# Mutating a nanobody against a PepSY domain

The starting design is a nanobody whose three binding loops, CDR1, CDR2 and CDR3, rest against the helices and strands of its target, a PepSY domain-containing protein from Methylocystaceae. Both the complexes and the binding outcomes described here come from computation, with nothing measured.

Target sequence: MARRADPSGGVDCLNGREARRAIAEKRAVTLAQALRTARDAWPGEVIDYRLCTYDGRVAYELTLLADDGRVGRVRVSASDGALLGVR

Starting nanobody: QVQLQESGGGLVQAGGSLRLSCAASGSIDDTLYTGWYRQAPGKEREFVAGIRISGRTDYADSVKGRFTISRDNAKNTVYLQMNSLKPEDTAVYYCAVKFFSSLRSRRPPPSMMDYWGQGTQVTVSS

Predicted structure:
Amino acid sequence: MARRADPSGGVDCLNGREARRAIAEKRAVTLAQALRTARDAWPGEVIDYRLCTYDGRVAYELTLLADDGRVGRVRVSASDGALLGVR
Amino acid sequence: QVQLQESGGGLVQAGGSLRLSCAASGSIDDTLYTGWYRQAPGKEREFVAGIRISGRTDYADSVKGRFTISRDNAKNTVYLQMNSLKPEDTAVYYCAVKFFSSLRSRRPPPSMMDYWGQGTQVTVSS
């Protein structure tokens, strides 16, 4: 049978050091730029972020916390800072 | 990978002012939170002031109205302006930053912070 996929289980996302390197090397828009897009779409305070790859494209996955405790998740293109989705 | 260096500490009389600086060796544009903490002899390190990436600030009750935290991203530096100093403010002051993971707390305890500076002594004489 075919070998088990070696997916690095959830490793499509950069770790923190890799994410900071990508931003420093300008392979992704800055977190500040991504946050402007995200907060316009879902008002809240960012409490976590990841840079993840989807079909070869890199995006921010941002987690925002509203004053009332609701949590929003916003995806923003790392290449140009465009809103890709809100959940 | 960020190195933090505090400066601006020293000896000052009660009622006086000091401005502490926390200079980072790398960019702080991706820092979710920067905080000032202090530790007096024989006591645990405690939160003093913090600033979130959004610019929102928070302060320990004991310093509200006397201390102001601010950030200059162009200089990769965070400041703590300390006015109306009291002998009780005597401590080693540390800056610390957090890059990742859930940060729901407005006043994160020291255990939640990712990187620390080496500290600068502030001594307030009466």

Residues are numbered sequentially along each chain, without an antibody numbering scheme.

In CDR1, Asp30 forms a salt bridge with target Arg20, and Leu32 lies against target Val46 and Tyr49. In CDR2, Ile53 meets target Leu31, Arg52 and Ser54 engage target Glu45, and Arg56 pairs with target Asp67. CDR3 sets Phe99 and Phe100 against the helix carrying target Arg20, then runs alongside the strand at target Ile47 and Asp48.

Each candidate is made from the reference, the best design up to that point, and compared with it. All mutations are in the binder.

## F99L, L103I and R106G

Problem: What do F99L, L103I and R106G do to CDR3?

Solution: The candidate is expected to be a weaker binder, and the reference stays. Phe99 lies against target Arg20, where leucine would offer less surface. Leu103 hydrogen-bonds backbone to backbone with target Ile47, while Arg106 has no stable partner. The candidate cannot be placed reliably, so the cause is uncertain.

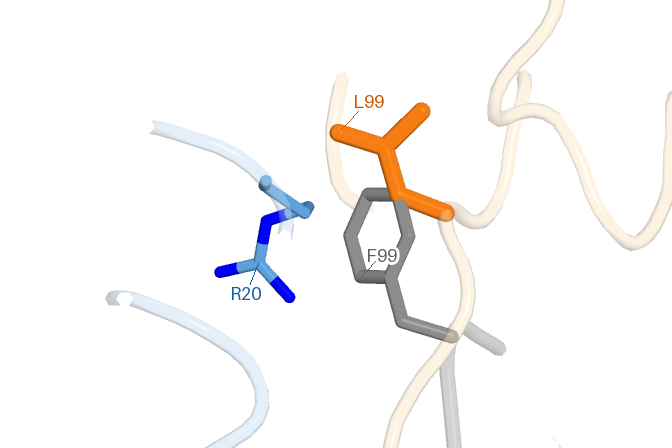
F99L beside target Arg20, with the old side chain gray, the new one orange and target residues blue. In every panel, a dashed line is a polar contact in that particular model; a bond that most other predictions lack is treated as absent in the text.

## S27T, S54I and R104V

Problem: How does the design fare with one mutation per loop, S27T, S54I and R104V?

Solution: Predicted affinity falls, so none is kept. Binder Ser54 hydrogen-bonds to target Glu45, which an isoleucine side chain cannot do. Arg104 rests against target Ile47, and Ser27 makes no lasting contact. Losing the hydroxyl may matter, but no dependable pose confirms it.

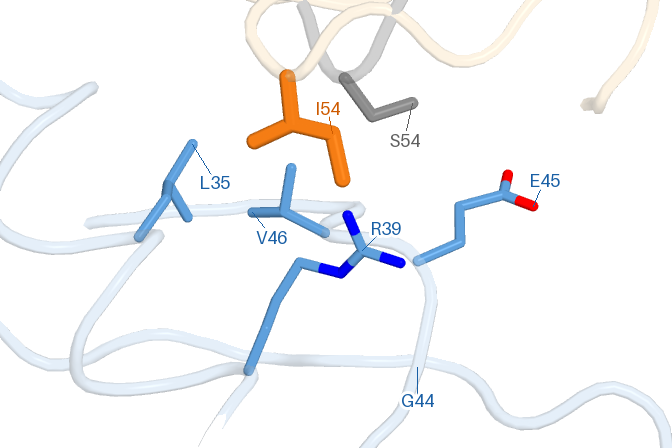
S54I with target Leu35, Arg39, Glu45 and Val46.

## D29Q and F100Y

Problem: What follows from D29Q in CDR1 and F100Y in CDR3?

Solution: Predicted affinity is about the same, and the reference stands. Gln29, like the aspartate before it, only grazes target Ala32. Tyr100 keeps target Gly16 and adds Arg17, but gives up phenylalanine's contacts with Arg20 and Tyr49. Binder Arg56 gains a salt bridge to target Glu45. The gains and losses may cancel.

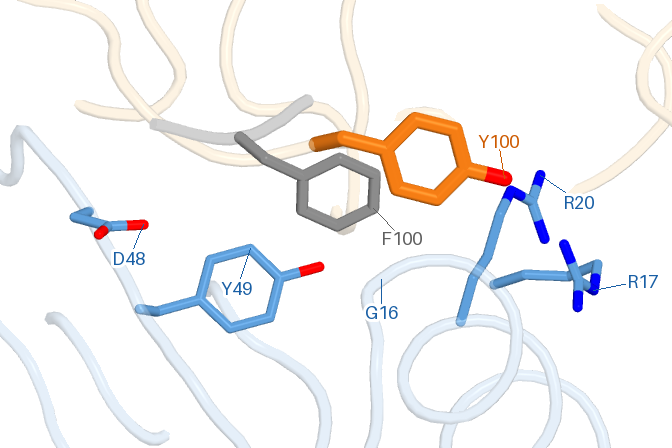
F100Y among target Gly16, Arg17, Arg20, Asp48 and Tyr49.

## D29Q and D30N

Problem: What if D29Q and D30N turn two CDR1 acids into amides?

Solution: This pair is predicted to weaken binding and is dropped. Binder Asp29 is only lightly engaged, but neutralizing Asp30 removes the charge that pairs with target Arg20. The modelled pose is too uncertain to show whether anything replaces that salt bridge.

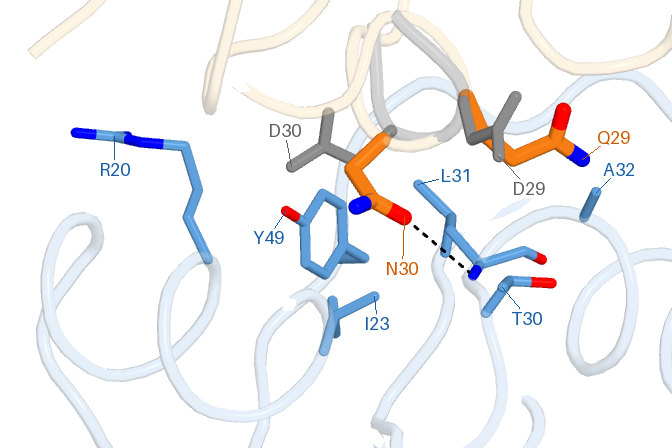
D30N and D29Q near target Arg20, Ile23, Thr30, Leu31 and Ala32.

## D29E, D30Y and I53L

Problem: How do D29E and D30Y in CDR1 combine with I53L in CDR2?

Solution: The candidate underperforms in silico and is set aside. Glu29 lengthens a peripheral acid, Tyr30 puts a bulky ring in place of target Arg20's salt-bridge partner, and Leu53 changes the branching next to target Leu31. With no trustworthy pose, their effects cannot be separated.

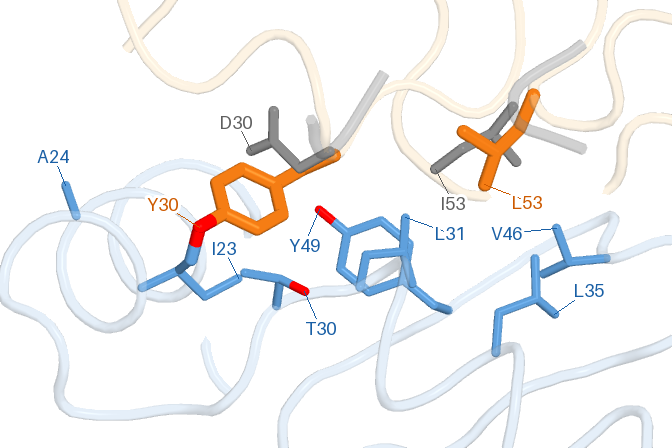
D30Y and I53L with target Ile23, Thr30, Leu31, Leu35 and Val46.

## R56S and D58N

Problem: What happens when R56S and D58N remove two charges from CDR2?

Solution: The candidate is roughly level by the score, leaving the reference unchanged. Serine cannot reproduce the salt bridge from binder Arg56 to target Asp67, and binder Asp58 has no regular contact to lose. That bridge may contribute little, although the candidate's pose is unresolved.

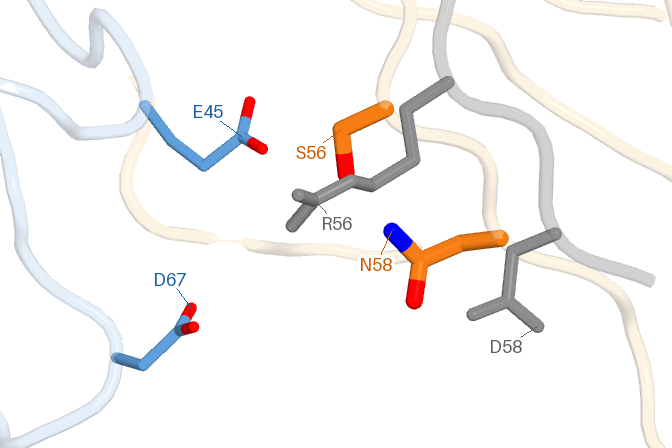
R56S and D58N with target Glu45 and Asp67.

## D30H, F100Y and R104N

Problem: What is the effect of D30H in CDR1 with F100Y and R104N in CDR3?

Solution: Weaker binding is predicted, and the reference holds. His30 lacks the negative charge that suits target Arg20, and Asn104 has less reach than the arginine lying against target Ile47. F100Y appeared earlier in a level candidate, which casts suspicion on its companions, but no reliable pose settles the matter.

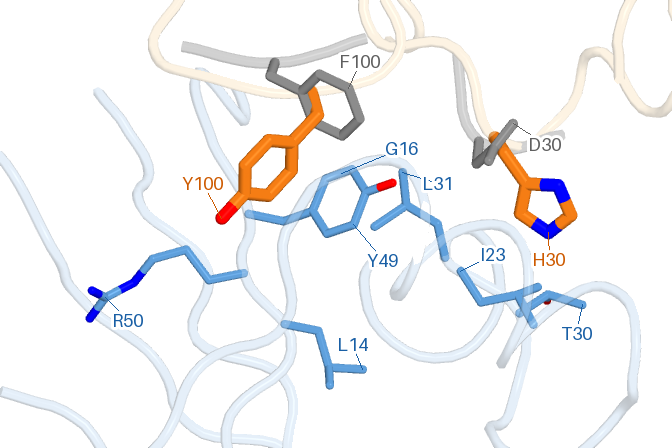
F100Y and D30H with target Leu14, Gly16, Ile23, Leu31 and Tyr49.

## D30E and L103F

Problem: How does the interface respond to larger side chains, D30E in CDR1 and L103F in CDR3?

Solution: The candidate is inferior by the score and is discarded. Glu30 keeps the charge that pairs with target Arg20 but carries it farther out. Phe103 adds a ring where the binder's backbone bonds to target Ile47. Either might disturb the fit, and the new contacts cannot be established.

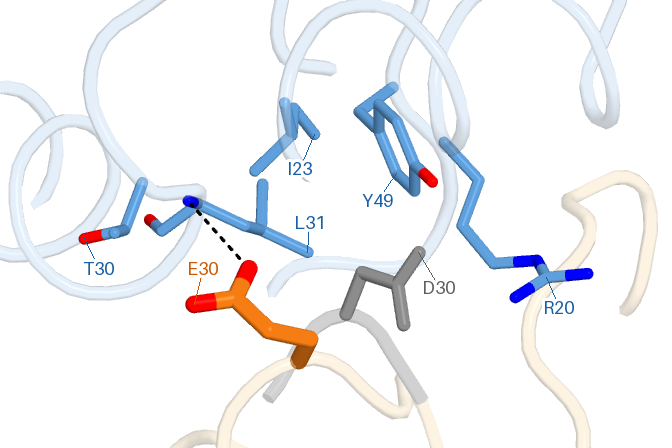
D30E near target Arg20, Ile23, Thr30 and Leu31.

## I53N, S54H and F99I

Problem: What comes of I53N and S54H in CDR2 together with F99I in CDR3?

Solution: Predicted affinity drops, so the starting design remains the reference. Asn53 makes a hydrophobic contact with target Leu31 polar, His54 replaces the small hydroxyl bonded to target Glu45, and Ile99 removes the ring beside target Arg20. Each is a plausible cost, though no convincing pose emerges.

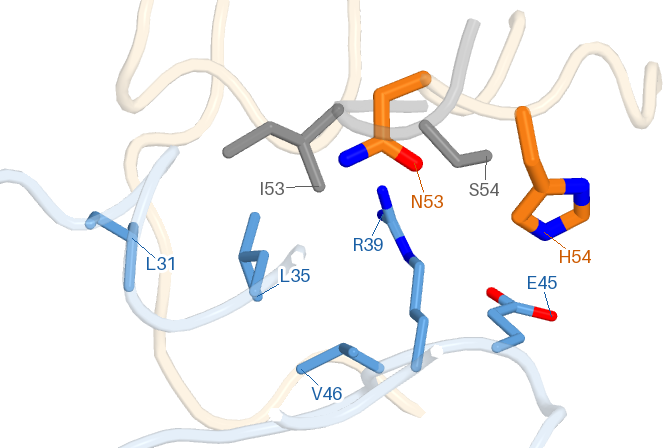
I53N and S54H with target Leu31, Leu35, Arg39, Glu45 and Val46.

## D30N, F100Y and S101G

Problem: What results from D30N in CDR1 alongside F100Y and S101G in CDR3?

Solution: This candidate is expected to be a much stronger binder and becomes the reference.

Asn30 gives up the salt bridge to target Arg20. It instead nestles against target Ile23 and Thr30 and hydrogen-bonds to the backbone of target Leu31, a job suited to a neutral amide. Binder Asp29 gains a backbone hydrogen bond with target Ala32.

Tyr100 also leaves Arg20 and settles among target Leu14, Asn15, Gly16, Ala19, Tyr49 and Arg50. It hydrogen-bonds to the backbone of target Leu14 and Leu51, which phenylalanine did not. Where Ser101 had a backbone hydrogen bond to target Asp48, Gly101 pairs its backbone with that of target Tyr49.

D30N and F100Y each appeared earlier without a gain. Glycine, being small and flexible, may let CDR3 approach the strand and seat the tyrosine, but no candidate tests it alone, so the credit belongs to the combination.

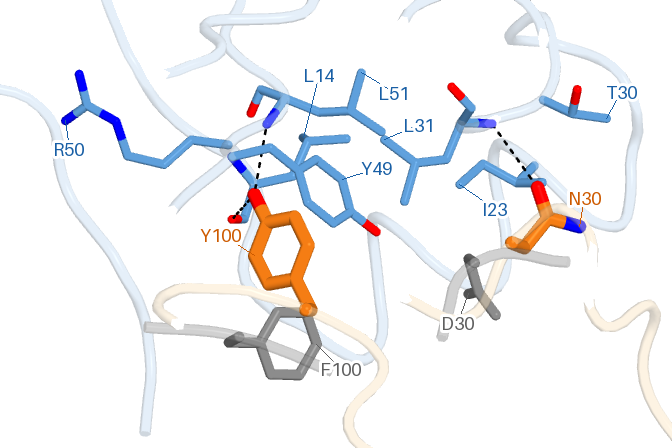
F100Y and D30N with target Leu14, Ile23, Thr30, Leu31, Tyr49 and Leu51.

## D29Q and T31I

Problem: How do D29Q and T31I affect CDR1 in this reference?

Solution: The pair is predicted to strengthen binding, and the candidate takes over as the reference. Gln29 keeps aspartate's contacts with target Thr30 and Ala32, and its backbone now bonds with target Leu31 as well as Ala32. Ile31 brushes target Leu31, whereas threonine had no consistent contact, and binder Phe99 reaches target Ile23.

A less charged, more hydrophobic loop may sit better here. D29Q brought no gain in earlier combinations, so its value may depend on its neighbors.

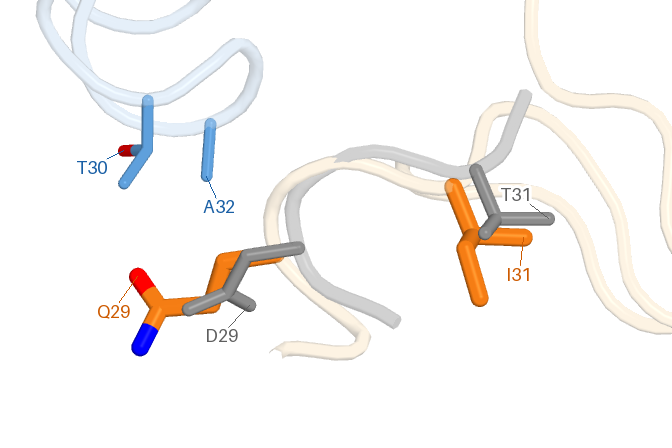
D29Q and T31I beside target Thr30 and Ala32.

## Q29H, N30Q and Y100M

Problem: What changes with Q29H and N30Q in CDR1 and Y100M in CDR3?

Solution: Predicted affinity falls sharply, and the reference is kept. His29 retains only target Thr30, losing the backbone bonds. The longer Gln30 touches target Arg20 and Ile23 but no longer bonds to Leu31. Met100, with neither ring nor hydroxyl, keeps only target Tyr49.

Binder Gly101 and Ser102 also lose hydrogen bonds to target Tyr49 and Asp48. New contacts from binder Ser27 to Arg20 and from Leu103 to Ile47 apparently do not compensate.

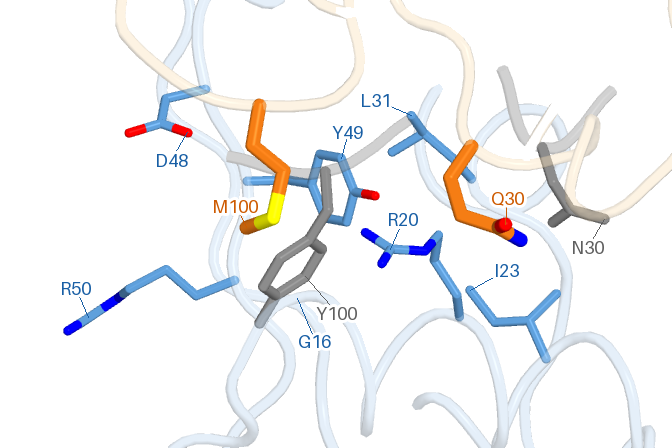
Y100M and N30Q with target Gly16, Arg20, Ile23, Leu31 and Tyr49.

## N30I and Y100H

Problem: How does the design respond to N30I in CDR1 and Y100H in CDR3?

Solution: It underperforms by a wide margin in silico, and both are dropped. Ile30 has no amide to offer the backbone of target Leu31. His100 is aromatic but probably too short to reach the backbone of target Leu14 and Leu51 as tyrosine does. No firm pose is available to check this.

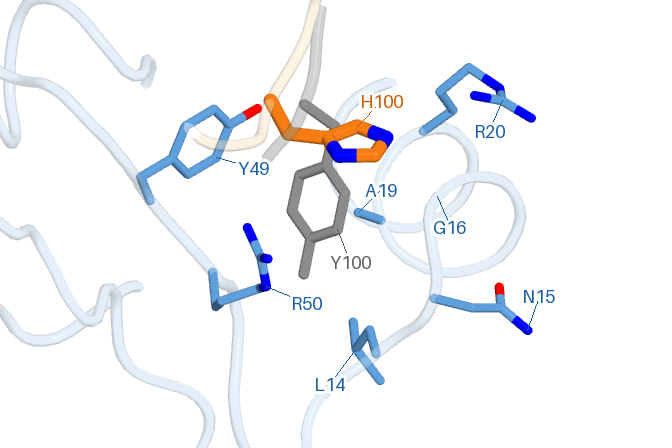
Y100H, laid onto the reference's pose, among target Leu14, Gly16, Ala19, Tyr49 and Arg50.

## S102D, L103F and R104D

Problem: What do the consecutive CDR3 mutations S102D, L103F and R104D bring?

Solution: A far weaker binder is expected, so the reference stays. Binder Ser102 hydrogen-bonds to target Asp48, and an aspartate there could be repelled. Phe103 adds bulk at the backbone pairing with target Ile47, while Asp104 reverses the charge of a lightly engaged residue. The pose is unreliable, leaving repulsion as an inference.

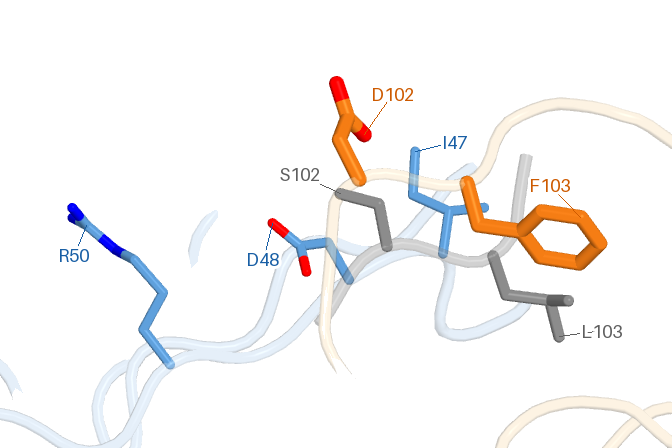
S102D and L103F with target Ile47, Asp48 and Arg50.

## Q29E, R52T and Y100T

Problem: Where do Q29E, R52T and Y100T, one in each loop, leave the design?

Solution: It is greatly inferior by the score, and none is carried forward. Glu29 restores a charge beside target Thr30 and Ala32, and Thr52 removes the long basic side chain lying against target Glu45. Thr100 has a hydroxyl but lacks tyrosine's reach and surface. The resulting contacts are undetermined.

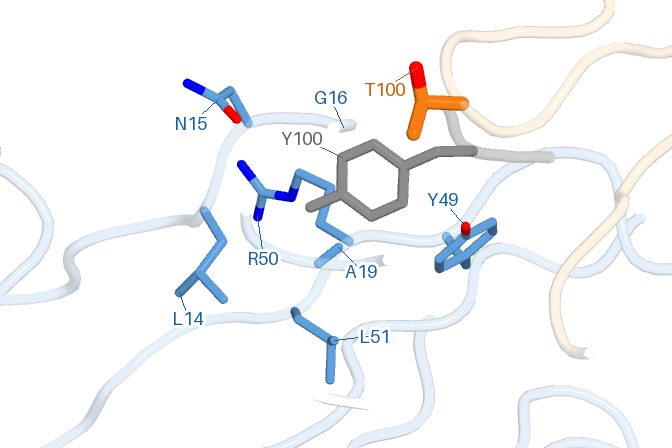
Y100T with target Leu14, Gly16, Ala19, Tyr49 and Leu51.

## R52Y, Y100R and G101Y

Problem: What follows from R52Y in CDR2 with Y100R and G101Y in CDR3?

Solution: These are predicted to weaken binding severely, and the reference stands. Tyr52 removes a positive charge beside target Glu45, and Arg100 brings one near target Arg50. Tyr101 adds a large ring where glycine pairs with target Tyr49. Repulsion and crowding are both plausible, with no credible pose to distinguish them.

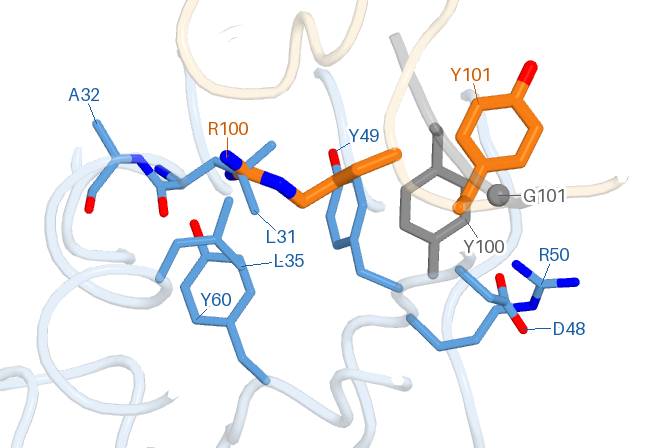
Y100R and G101Y, laid onto the reference's pose, with target Leu31, Asp48, Tyr49 and Arg50.

## Q29F, L32Y and G101E

Problem: How do Q29F and L32Y in CDR1 fare with G101E in CDR3?

Solution: Predicted affinity drops steeply, and the candidate is set aside. Phe29 adds a ring beside target Ala32. Tyr32 enlarges a residue fitted against target Leu31, Val46 and Tyr49, and Glu101 puts bulk and negative charge near target Asp48. Poor fit is a likely reason, though the candidate's placement is uncertain.

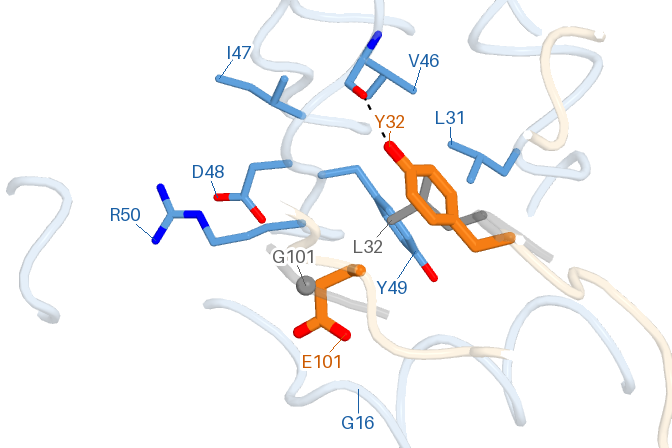
G101E and L32Y with target Leu31, Val46, Asp48 and Tyr49.

## Q29H, N30D and G101S

Problem: What happens when Q29H accompanies N30D and G101S, which restore two starting residues?

Solution: The candidate is expected to be a much weaker binder, and the reference remains. His29 again keeps only target Thr30. Asp30 regains the salt bridge with target Arg20 but loses Ile23, Thr30 and Leu31. Ser101 merely skims target Ile47 and Asp48, and neither it nor binder Phe99 keeps a backbone bond to target Tyr49.

New backbone bonds from binder Ser27 to Arg20 and Ser102 to Ile47 seem insufficient. Since Tyr100 is still present, tyrosine alone does not appear to secure the better arrangement.

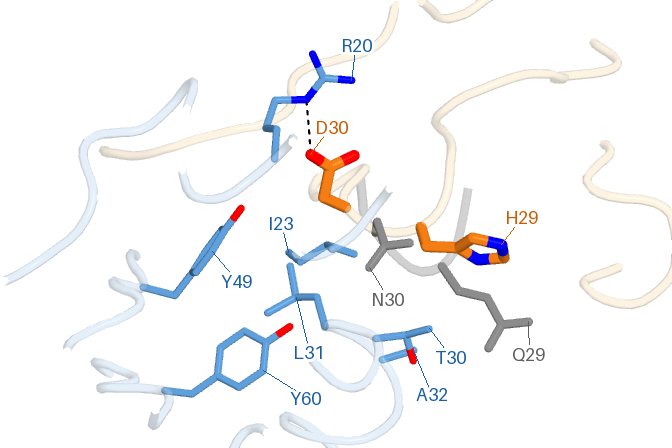
N30D and Q29H with target Arg20, Ile23, Thr30, Leu31 and Ala32.

## The final design

The best design carries D29Q, D30N, T31I, F100Y and S101G. It is predicted to bind far more strongly than the starting nanobody, with moderate confidence in the modelled interface.

Final nanobody: QVQLQESGGGLVQAGGSLRLSCAASGSIQNILYTGWYRQAPGKEREFVAGIRISGRTDYADSVKGRFTISRDNAKNTVYLQMNSLKPEDTAVYYCAVKFYGSLRSRRPPPSMMDYWGQGTQVTVSS

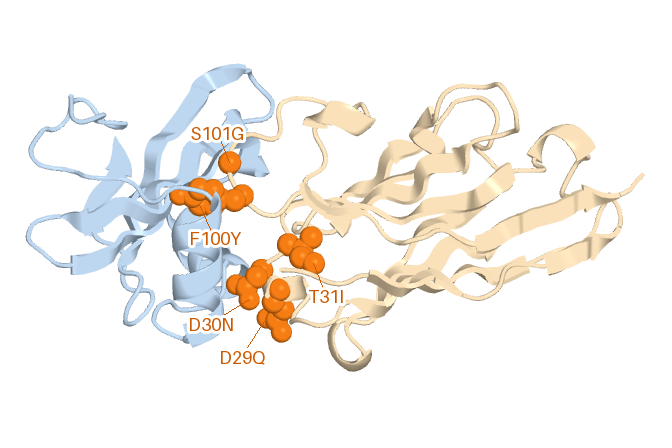
The final complex, with the target pale blue, the binder pale orange and side chains that differ from the start as orange spheres.

## What this target wants

In CDR3, the predictions favor tyrosine at binder position 100, long enough to reach the backbone of target Leu14 and Leu51, followed by glycine at 101. The surrounding Phe99, Ser102 and Leu103 continue the hydrogen bonding along target Ile47 to Tyr49.

In CDR1, they favor the neutral amides Gln29 and Asn30 against target Thr30 to Ala32, in company with Ile31 and that CDR3. Binder Leu32 and Ile53 supply hydrophobic surface around target Leu31, while Arg52, Ser54 and Arg56 offer positive charge or hydrogen bonding to target Glu45.

The predictions disfavor replacing Tyr100, adding a side chain at 101, putting rings at 29, 32 or 103, placing acids near target Asp48, and returning to the Arg20 salt bridge at the expense of backbone hydrogen bonds. Every candidate carries several mutations, so these preferences are best supported as a set.